Mutating an antibody Fv against an Mrr-like N-terminal domain

Target, a bacterial restriction system protein Mrr-like N-terminal domain-containing protein: MDSNQSLEQRVVNLEQRVSSLENLFKGSVPSVSATKQISAKEYLLEKGPKSAVEKTLFLGAYLEKYKGRESFTVDDLRGEFRAAREPSPANINDMINKNIKKGFFMEGGTKDEKKTWLLTATGEKFLDSKNE

Starting Fv, numbered sequentially along each chain: VH: DVQLQESGPSLVKPSQTLSLTCSVTGDISGQDYVSWIRKFPGNRLEYMGYVKNEDITHYNPSLKSRISITRDTSKNQYYLDLNSVTTEDTATYYCANLSFDYWGQGTLVTVSA VL: DIVLTQSPATLSVTPGNSVSLSCRASQSVRNRLHWYQQKSHESPRLLIKARNTLASGIPSRFSGSGSGTDFTLSINSVETEDFGMYFCQQYYDRPFTFGGGTKLEIK

In silico complex, binder last:
Amino acid sequence: MDSNQSLEQRVVNLEQRVSSLENLFKGSVPSVSATKQISAKEYLLEKGPKSAVEKTLFLGAYLEKYKGRESFTVDDLRGEFRAAREPSPANINDMINKNIKKGFFMEGGTKDEKKTWLLTATGEKFLDSKNE
Amino acid sequence: DVQLQESGPSLVKPSQTLSLTCSVTGDISGQDYVSWIRKFPGNRLEYMGYVKNEDITHYNPSLKSRISITRDTSKNQYYLDLNSVTTEDTATYYCANLSFDYWGQGTLVTVSA
Amino acid sequence: DIVLTQSPATLSVTPGNSVSLSCRASQSVRNRLHWYQQKSHESPRLLIKARNTLASGIPSRFSGSGSGTDFTLSINSVETEDFGMYFCQQYYDRPFTFGGGTKLEIK
């Protein structure tokens, strides 16, 4: 039979193959992090939002889709404005509330004593329509 | 901790307006959403809608013409008005925060002639 | 509206055994599904957030799994205080909707 080294190589190969198959069965999105490795800046350039309210919406979507967040905080959004080289709005909470009024965001509960938000189905559908 | 409690009539006649109050106490910082949910006889739960400050409201379309959810910002109270009730509106009514971590104890409202 | 169908409607179990409760959605709700417990004369109690996150104060014998349209609540080694109604609820698309419930009762 095979040596211990051959068996170990076979196990590693099978683990890689199993991991690849698990990703296919779990859907088109790879594990927890992101579907693609695009930056927040590249994402905003591709989507072309015109206002701070829209930029906030798109960065919330970026956090969910590419950073794997189930919900996000004001600090998360501020970090993505910085990463995208965009001026942070003076009041990110106001941008969030405007997106809630439009039906695009909702409260996501509390995480580490901080309020979080998430995109609604309406917000996701709006972003999809912008892509065509 | 946050505490929610429903209050209002337990008996309402058909065609009248059902009016309920949700009082929110405790550590209310950051609590700016209240939802209304009702449970019918037979254990069916229905999400009725919510209100956040000012004009941000969302109502179940099945109730849109009859429902109003409002807030008194000075009292930390939230109000449910359901117009033109019928016996099919008999249910236990609950208020909860939007993340559903905190629920009131519920109040049974019977609609009967 | 997104319809949530829970099965079975009633589940009889001897304490100490493990059970699984099913919730199926009429369309994908991604991971946006909560599980609640409701005992007689009590308000609903949040058990599982976002399909698989244990709510504060909930014993670790409860767990959730699934995504998209098929979700499972599991109770490992059922205890006598676990008997009651269990509901799933989606918060992906408005109006938010609840399943019809599963009654967990002593065998």
């Amino acid at each position: 039979m095979d040596s211990n080294q051959s068996l170990e190589q076979r196990v590693v190969n099978l683990e890689q193959r199993v991991s690849s198959l698990e990703n296919l069965f779990k859907g088109s999105v790879p594990s927890v992090s992101a579907t693609k490795q695009i930056s927040a800046k590249e994402y905003l350039l591709e989507k072309g939002p015109k206002s701070a309210v829209e930029k906030t919406l798109f960065l919330g979507a970026y956090l969910e889709k590419y950073k794997g967040r189930e919900s996000f905080t004001v600090d998360d959004l501020r970090g993505e404005f910085r990463a995208a080289r965009e001026p942070s709005p003076a009041n990110i909470n106001d941008m969030i509330n405007k997106n809630i009024k439009k039906g695009f965001f909702m409260e996501g509960g509390t995480k580490d004593e901080k309020k979080t938000w998430l995109l609604t189905a309406t917000g996701e559908k709006f972003l999809d329509s912008k892509n065509e | 901790d946050v505490q929610l409690q429903e209050s209002g009539p337990s008996l309402v006649k058909p065609s009248q307006t059902l009016s309920l109050t949700c009082s929110v106490t405790g550590d209310i910082s950051g609590q700016d959403y209240v939802s209304w949910i009702r449970k019918f006889p037979g254990n069916r739960l229905e999400y009725m809608g919510y209100v956040k400050n000012e004009d941000i409201t969302h109502y179940n379309p099945s109730l849109k013409s009859r429902i109003s959810i409002t807030r008194d910002t000075s009292k930390n109270q939230y109000y449910l008005d359901l117009n033109s009730v019928t016996t099919e509106d008999t249910a236990t009514y609950y208020c909860a925060n939007l993340s559903f971590d905190y629920w009131g104890q519920g109040t049974l409202v019977t609609v009967s002639a | 509206d997104i319809v949530l169908t829970q099965s079975p409607a009633t589940l009889s179990v001897t304490p100490g055994n493990s059970v699984s409760l099913s919730c199926r959605a009429s369309q994908s709700v991604r991971n946006r599904l909560h599980w609640y417990q409701q005992k007689s004369h009590e308000s609903p109690r949040l058990l599982i957030k976002a399909r698989n996150t244990l709510a504060s104060g909930i014993p670790s014998r409860f767990s959730g799994s699934g995504s998209g349209t098929d979700f499972t609540l599991s109770i490992n080694s059922v205890e006598t205080e676990d008997f009651g109604m269990y509901f799933c609820q989606q918060y992906y698309d408005r109006p938010f909707t609840f399943g019809g419930g599963t009654k967990l009762e002593i065998k």

All structures and outcomes here were predicted rather than measured, and real binding may differ.

1. Heavy Lys52→Tyr changed a CDR-H2 residue that hydrogen-bonded to target Asn97. Predicted affinity improved over the starting design, making this variant the baseline. Tyrosine kept the bond and also packed against target Ile100, while light Arg94 reached the backbone of target Gly103. A ring with a polar tip probably suited these neighboring greasy and polar side chains.

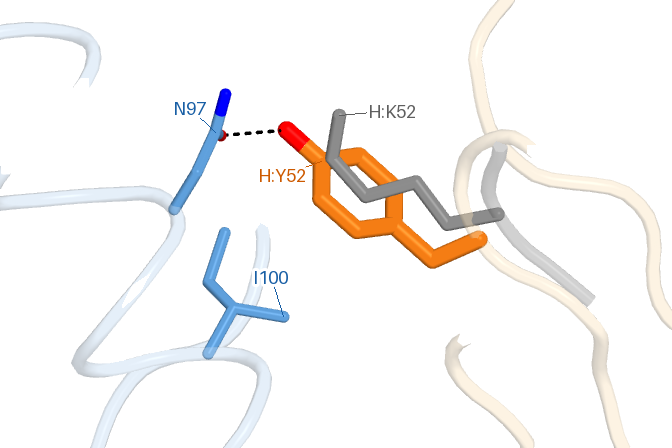
Heavy Lys52→Tyr beside target Asn97 and Ile100, with the old side chain gray, the new one orange and the target blue. Dashes in these pictures mark polar contacts in a single prediction; a bond that most other predictions lack is treated as absent in the text.

2. Heavy Tyr52→Phe/His58→Lys/Leu98→Gln replaced that tyrosine, a histidine grazing target Ile100 and Gly103, and a leucine resting on target Glu107. Under these mutations, predicted affinity went down, so the baseline stayed. Phe52 still packed but could not hydrogen-bond to Asn97, Lys58 found no lasting partner, and Gln98 remained against Glu107. The missing hydroxyl was one plausible cause among several.

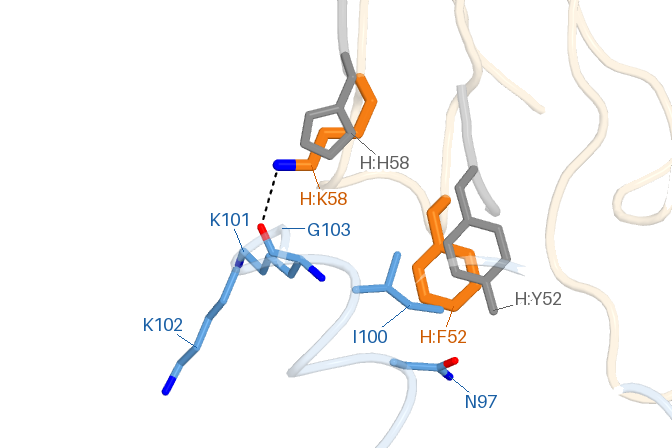
Heavy Tyr52→Phe/His58→Lys near target Asn97, Ile100 and Gly103.

3. Heavy Leu98→Lys and light Arg32→Glu/Tyr91→Arg came together. Leu98 lay against target Glu107, and Tyr91 brushed target Met106 and Leu118. Arg32 paired with target Glu64, packed on Leu118 and hydrogen-bonded to the Leu119 backbone. The combination seemed to diminish predicted affinity sharply and was dropped. The complex could not be placed reliably, though putting an acid beside Glu64 and a charge beside hydrophobic residues were both reasonable suspects.

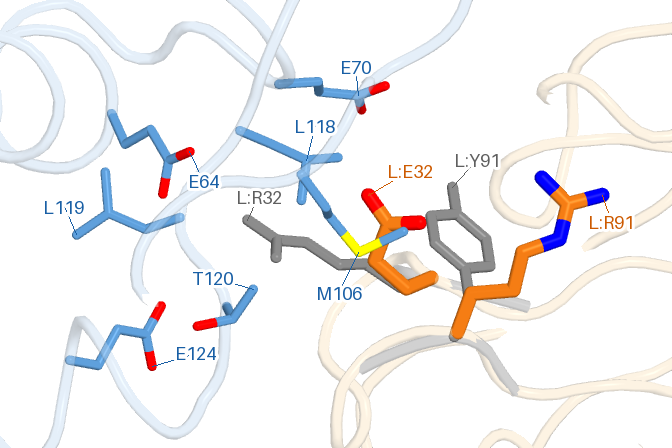
Light Arg32→Glu/Tyr91→Arg laid onto the earlier pose, near target Glu64, Met106 and Leu118.

4. Heavy Leu98→Gly/Ser99→His altered CDR-H3, where leucine leaned on target Glu107 and serine just reached target Gly109. The prediction was an improvement in affinity, and both mutations entered the baseline. Gly98 made little contact, while His99 packed against Gly109. Shifting bulk along the loop may have fitted this strand better, but the two effects were not separated.

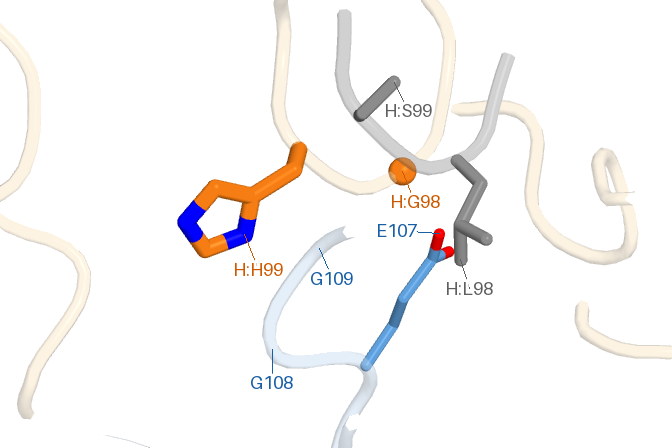
Heavy Leu98→Gly/Ser99→His alongside target Glu107, Gly108 and Gly109.

5. Heavy His99→Asn and light Arg32→Lys replaced the ring on target Gly109 and the arginine engaging target Glu64, Leu118 and Leu119. Under this pair, modelled affinity fell steeply, and neither was kept. Asn99 only skimmed the strand, and Lys32 retained just the Leu119 backbone bond. Lysine has arginine's charge but lacks its broad, flat tip, which may have been needed to serve several partners.

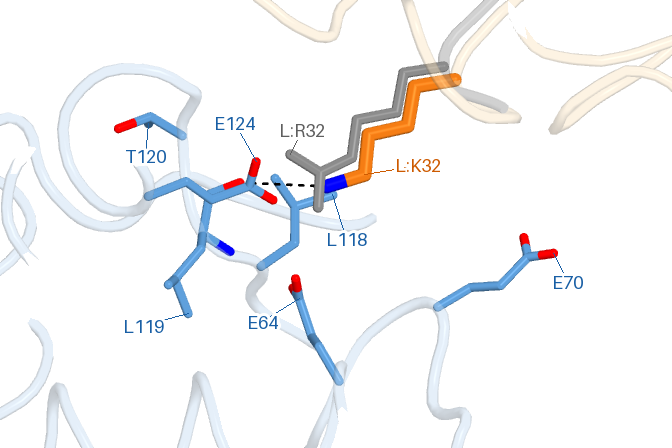
Light Arg32→Lys near target Glu64, Leu118 and Leu119.

6. Heavy Tyr33→Met/His99→Val exchanged a tyrosine covering target Met106 and Glu107, along with the histidine on target Gly109. This seemed to enhance predicted affinity and became the baseline. Val99 touched the target only faintly, but Met33 packed on Glu107, and the backbones of heavy Asp32 and Met33 both hydrogen-bonded to it. Heavy Tyr52 switched its bond from target Asn97 to Trp117. Slimmer side chains perhaps let CDR-H1 settle closer.

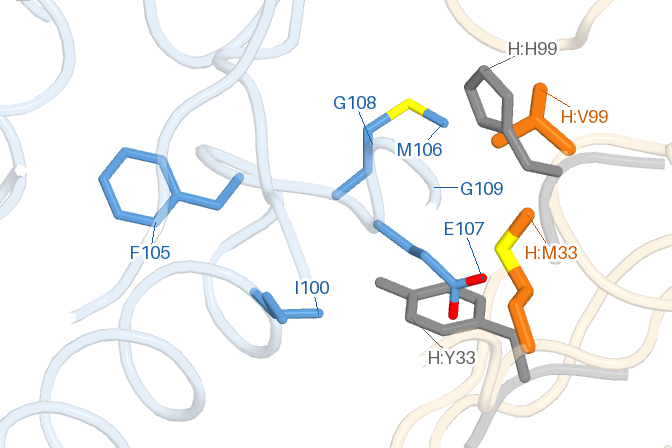
Heavy Tyr33→Met/His99→Val beside target Met106, Glu107 and Gly109.

7. Heavy Asp32→Ser/Asp101→Glu was combined with light Phe96→Leu. Asp32 had a salt bridge to target Lys115 and a backbone bond to target Glu107, Asp101 had no stable contact, and Phe96 rested on target Met106. Computed affinity improved, and all three were carried forward. Ser32 hydrogen-bonded to both of aspartate's partners, Leu96 stayed on Met106, and Glu101 remained unengaged. Heavy Ser29 gained a backbone bond to Lys115 and heavy Gln31 met target Thr110, although light Asp93 lost its salt bridge to target Lys125. Removing an acid near Glu107 may have helped, though it was not tested alone.

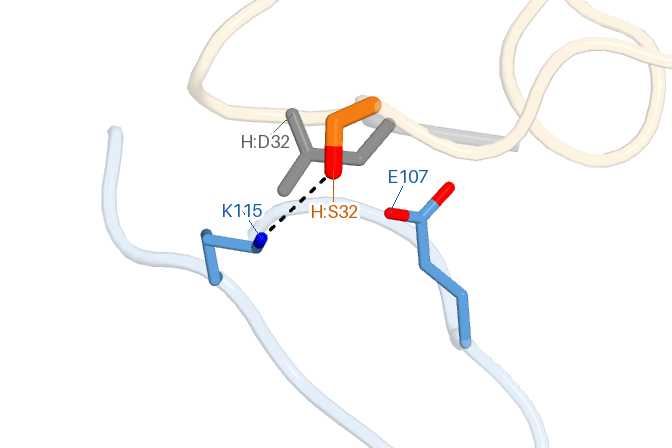
Heavy Asp32→Ser with target Glu107 and Lys115.

8. Heavy Gly30→Thr and light Arg51→Ala changed a glycine lightly touching target Glu107, Thr110 and Lys115, and an arginine with no regular partner. Under these mutations, expected affinity went down, and the baseline stood. Neither new residue engaged the target. Heavy Ser29 and Ser32 lost their backbone bonds, and heavy Gln31 left Thr110. Branched threonine may have disfavored a loop shape that glycine allowed.

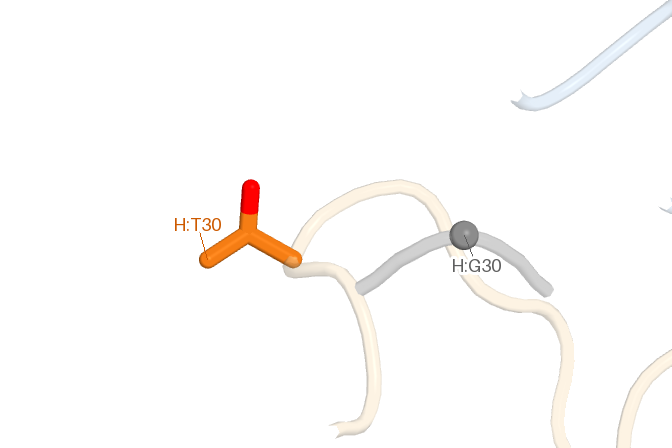
Heavy Gly30→Thr, with the old binder laid onto the new pose and no target residue close enough to draw.

9. Heavy Ser29→Val/Tyr52→Lys replaced the serine whose backbone bonded to target Lys115, and the tyrosine that now packed on target Ile100 and Glu107 and bonded to Lys115 and Trp117. The pair seemed to weaken predicted affinity greatly and was discarded. The pose shifted: Lys52 reached Asn97 and Ile100, while Val29, heavy Gln31 and heavy Ser32 lost their holds. Both mutations probably loosened the grip around Lys115.

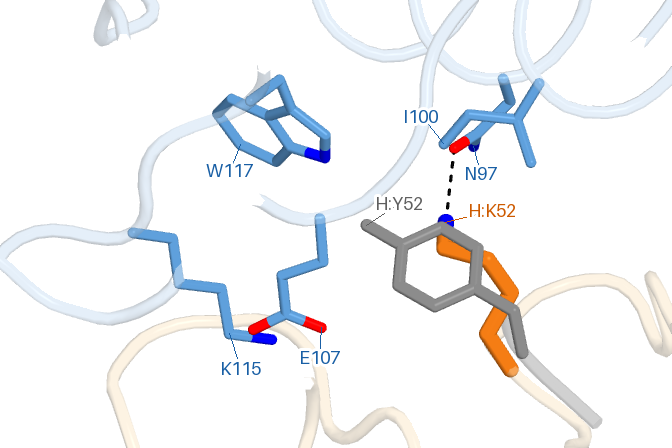
Heavy Tyr52→Lys among target Asn97, Ile100, Glu107, Lys115 and Trp117.

10. Heavy Val34→Trp enlarged a CDR-H1 residue with no consistent target contact. Predicted affinity declined from the baseline, so valine stayed. Tryptophan made no contact either. Heavy Tyr52 traded packing on target Glu107 for a bond to Asn97, and heavy Val99 met Glu107, but heavy Ser29 and Gln31 let go of the target. The bulky ring likely disturbed the loop from behind.

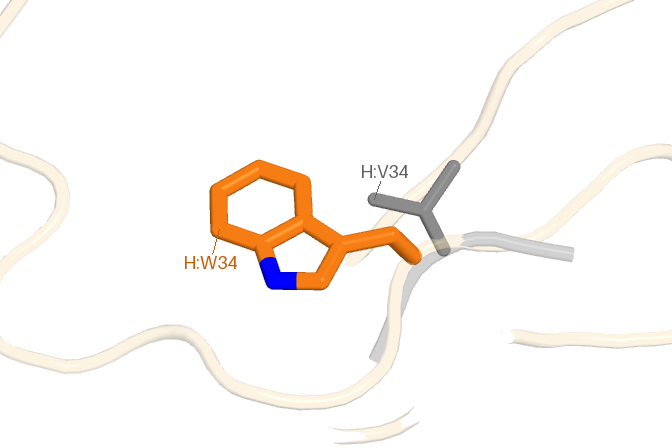
Heavy Val34→Trp, with no target residue near enough to show.

11. Heavy Ser32→Arg replaced the serine that bonded to target Lys115 and, through its backbone, to target Glu107. Under this mutation, modelled affinity went down, and serine was retained. Arg32 kept the backbone bond but lost Lys115 and formed no salt bridge with Glu107. Between opposite charges, a small neutral hydroxyl probably fitted better than a long cation.

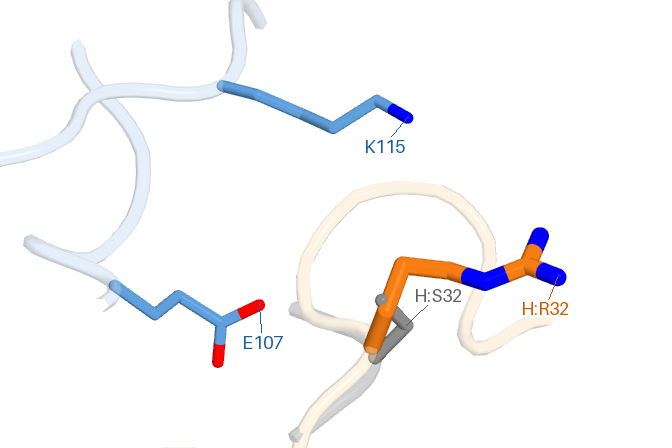
Heavy Ser32→Arg next to target Glu107 and Lys115.

12. Light Arg51→Ala, on its own this time, trimmed a CDR-L2 side chain with no lasting target contact. It seemed to leave predicted affinity essentially intact, and the baseline was unchanged. Alanine made no contact either. This pointed to heavy Gly30→Thr as the likely cause of the decline in variant 8.

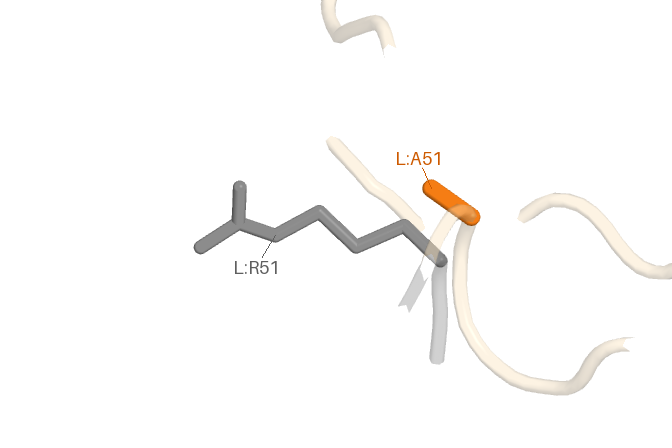
Light Arg51→Ala, with no target residue within drawing range.

13. Light Ala55→Met lengthened another CDR-L2 residue that did not engage the target. Computed affinity declined, so it was not adopted. Methionine found no partner, while light Lys49 gained a bond to the backbone of target Thr110 and light Arg94 left target Gly103. These small changes did not clearly explain the result.

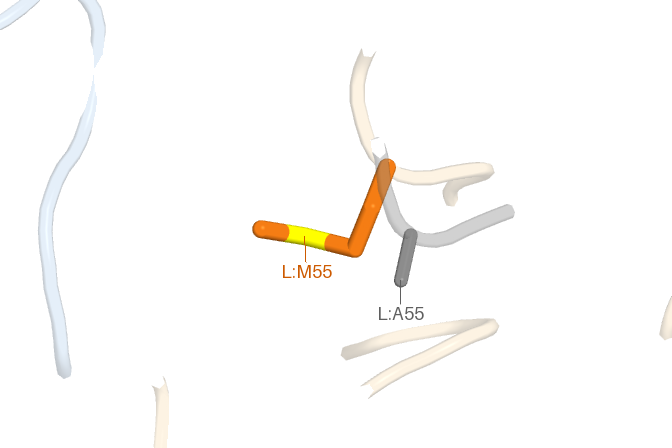
Light Ala55→Met, with no target residue close enough to appear.

14. Heavy Ile56→Asn and light Arg32→Lys changed an isoleucine lying across target Asn97, Ile100 and Lys101, and the arginine at target Glu64, Leu118 and Leu119. Under this pair, predicted affinity plunged, and the baseline held. Asn56 bonded to the Asn97 backbone and kept its other packing. Lys32 preserved both polar contacts but lost Leu118, and several CDR-H1 contacts vanished. Every replacement of Arg32 had accompanied a large predicted loss, suggesting that its shape mattered, although it was never mutated alone.

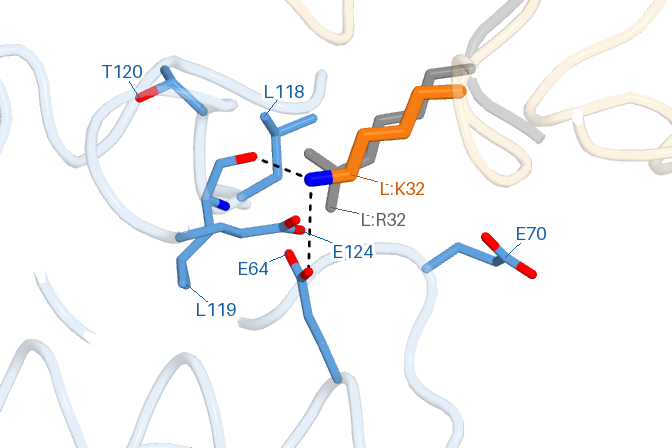
Light Arg32→Lys beside target Glu64, Leu118 and Leu119.

15. Heavy Tyr52→Pro was paired with light Tyr92→His. Tyr52 spanned target Ile100, Glu107, Lys115 and Trp117, while Tyr92 packed on and hydrogen-bonded to target Ala121 and Glu124. The pair seemed to diminish predicted affinity severely and was set aside. His92 kept both bonds and the Ala121 packing, but Pro52 scarcely reached Glu107. The pose moved, and CDR-H1 backbone bonds broke. Proline, short and conformationally restricted, was the likelier cause.

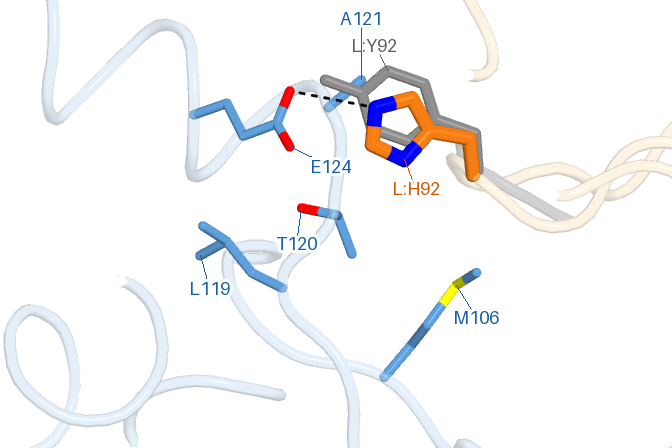
Light Tyr92→His near target Ala121 and Glu124, with the old binder laid onto the new pose.

16. Heavy Glu54→Leu and light Tyr92→Trp replaced an acid close to target Asp94 and the tyrosine on target Ala121 and Glu124. Predicted affinity showed no real departure from the baseline, which was kept. Leu54 removed the charge clash and packed on target Asn97. Trp92 kept the packing and the Ala121 backbone bond but lost the bond to Glu124, and light Arg30 and Arg94 shed contacts. Gains and losses may have cancelled.

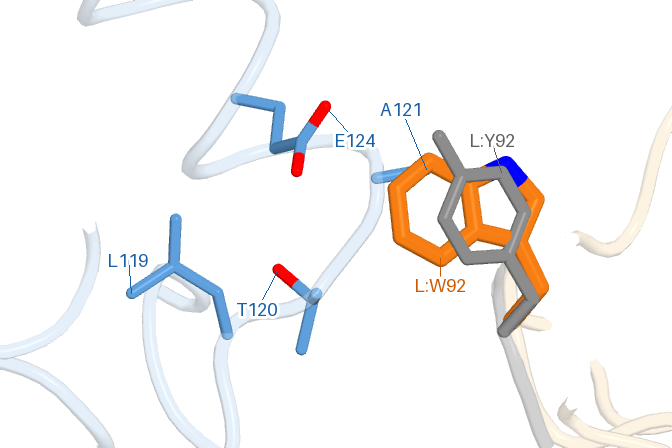
Light Tyr92→Trp beside target Ala121 and Glu124.

17. Heavy Gln31→Arg and light Arg94→Tyr changed residues resting on target Thr110 and on target Gly103 and Met106, respectively. Under these mutations, expected affinity went down, and neither was kept. Arg31 left Thr110 and only grazed target Lys115, while Tyr94 held Met106 but not Gly103. Light Arg30 also lost its salt bridge to target Glu64. Lost packing and a cation near Lys115 could both have contributed.

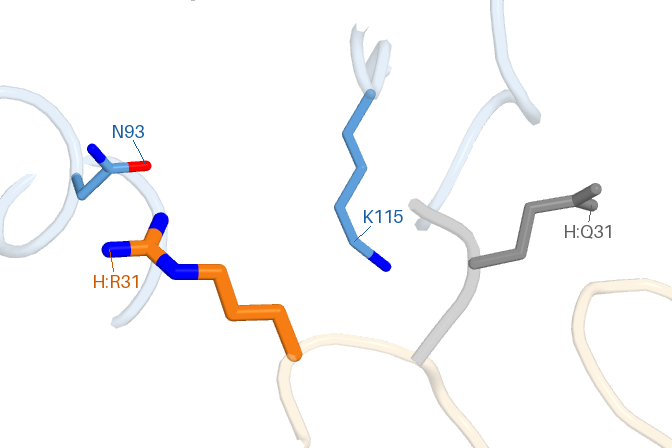
Heavy Gln31→Arg near target Asn93 and Lys115, with the old binder laid onto the new pose.

The best design was variant 7, with a confidently modelled interface and far better predicted affinity than the start. It carried heavy Asp32→Ser/Tyr33→Met/Lys52→Tyr/Leu98→Gly/Ser99→Val/Asp101→Glu and light Phe96→Leu.

Final sequence: VH: DVQLQESGPSLVKPSQTLSLTCSVTGDISGQSMVSWIRKFPGNRLEYMGYVYNEDITHYNPSLKSRISITRDTSKNQYYLDLNSVTTEDTATYYCANGVFEYWGQGTLVTVSA VL: DIVLTQSPATLSVTPGNSVSLSCRASQSVRNRLHWYQQKSHESPRLLIKARNTLASGIPSRFSGSGSGTDFTLSINSVETEDFGMYFCQQYYDRPLTFGGGTKLEIK

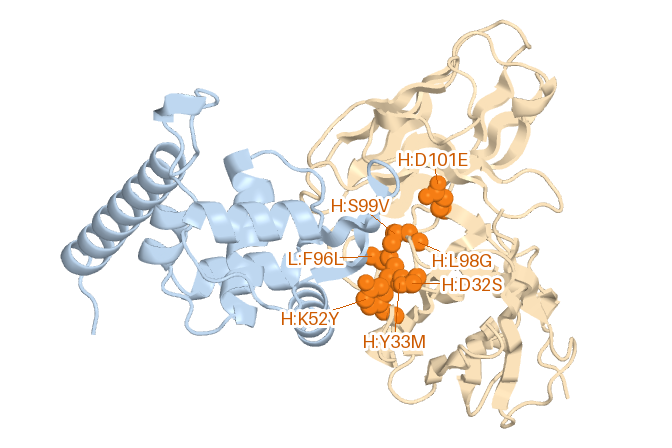
The whole final complex, with the target pale blue, the binder pale orange and the side chains that differ from the start as orange spheres.

On the heavy chain, the predictions favored a CDR-H1 lying close to target Glu107, Thr110 and Lys115. That meant backbone bonds from Ser29, Ser32 and Met33, glycine at 30, a neutral Gln31, a small hydroxyl at 32 and modest bulk at 34. They also favored tyrosine at 52, combining packing on target Ile100 with polar contacts, hydrophobic Ile56 against the target helix, and small residues at 98 and 99.

On the light chain, the favored design set Arg30 and Arg32 against the acidic patch of target Glu64 and Glu124, with Arg32 also covering Leu118. Tyr91, Arg94 and Leu96 packed around target Met106, and an aromatic at 92 lay on target Ala121. The predictions argued against replacing light Arg32, even with lysine, or heavy Tyr52, though that evidence came mostly from combined mutations. They also disfavored arginine near target Lys115 and extra bulk at heavy 30, heavy 34 or light 55, where the larger side chains never engaged the target.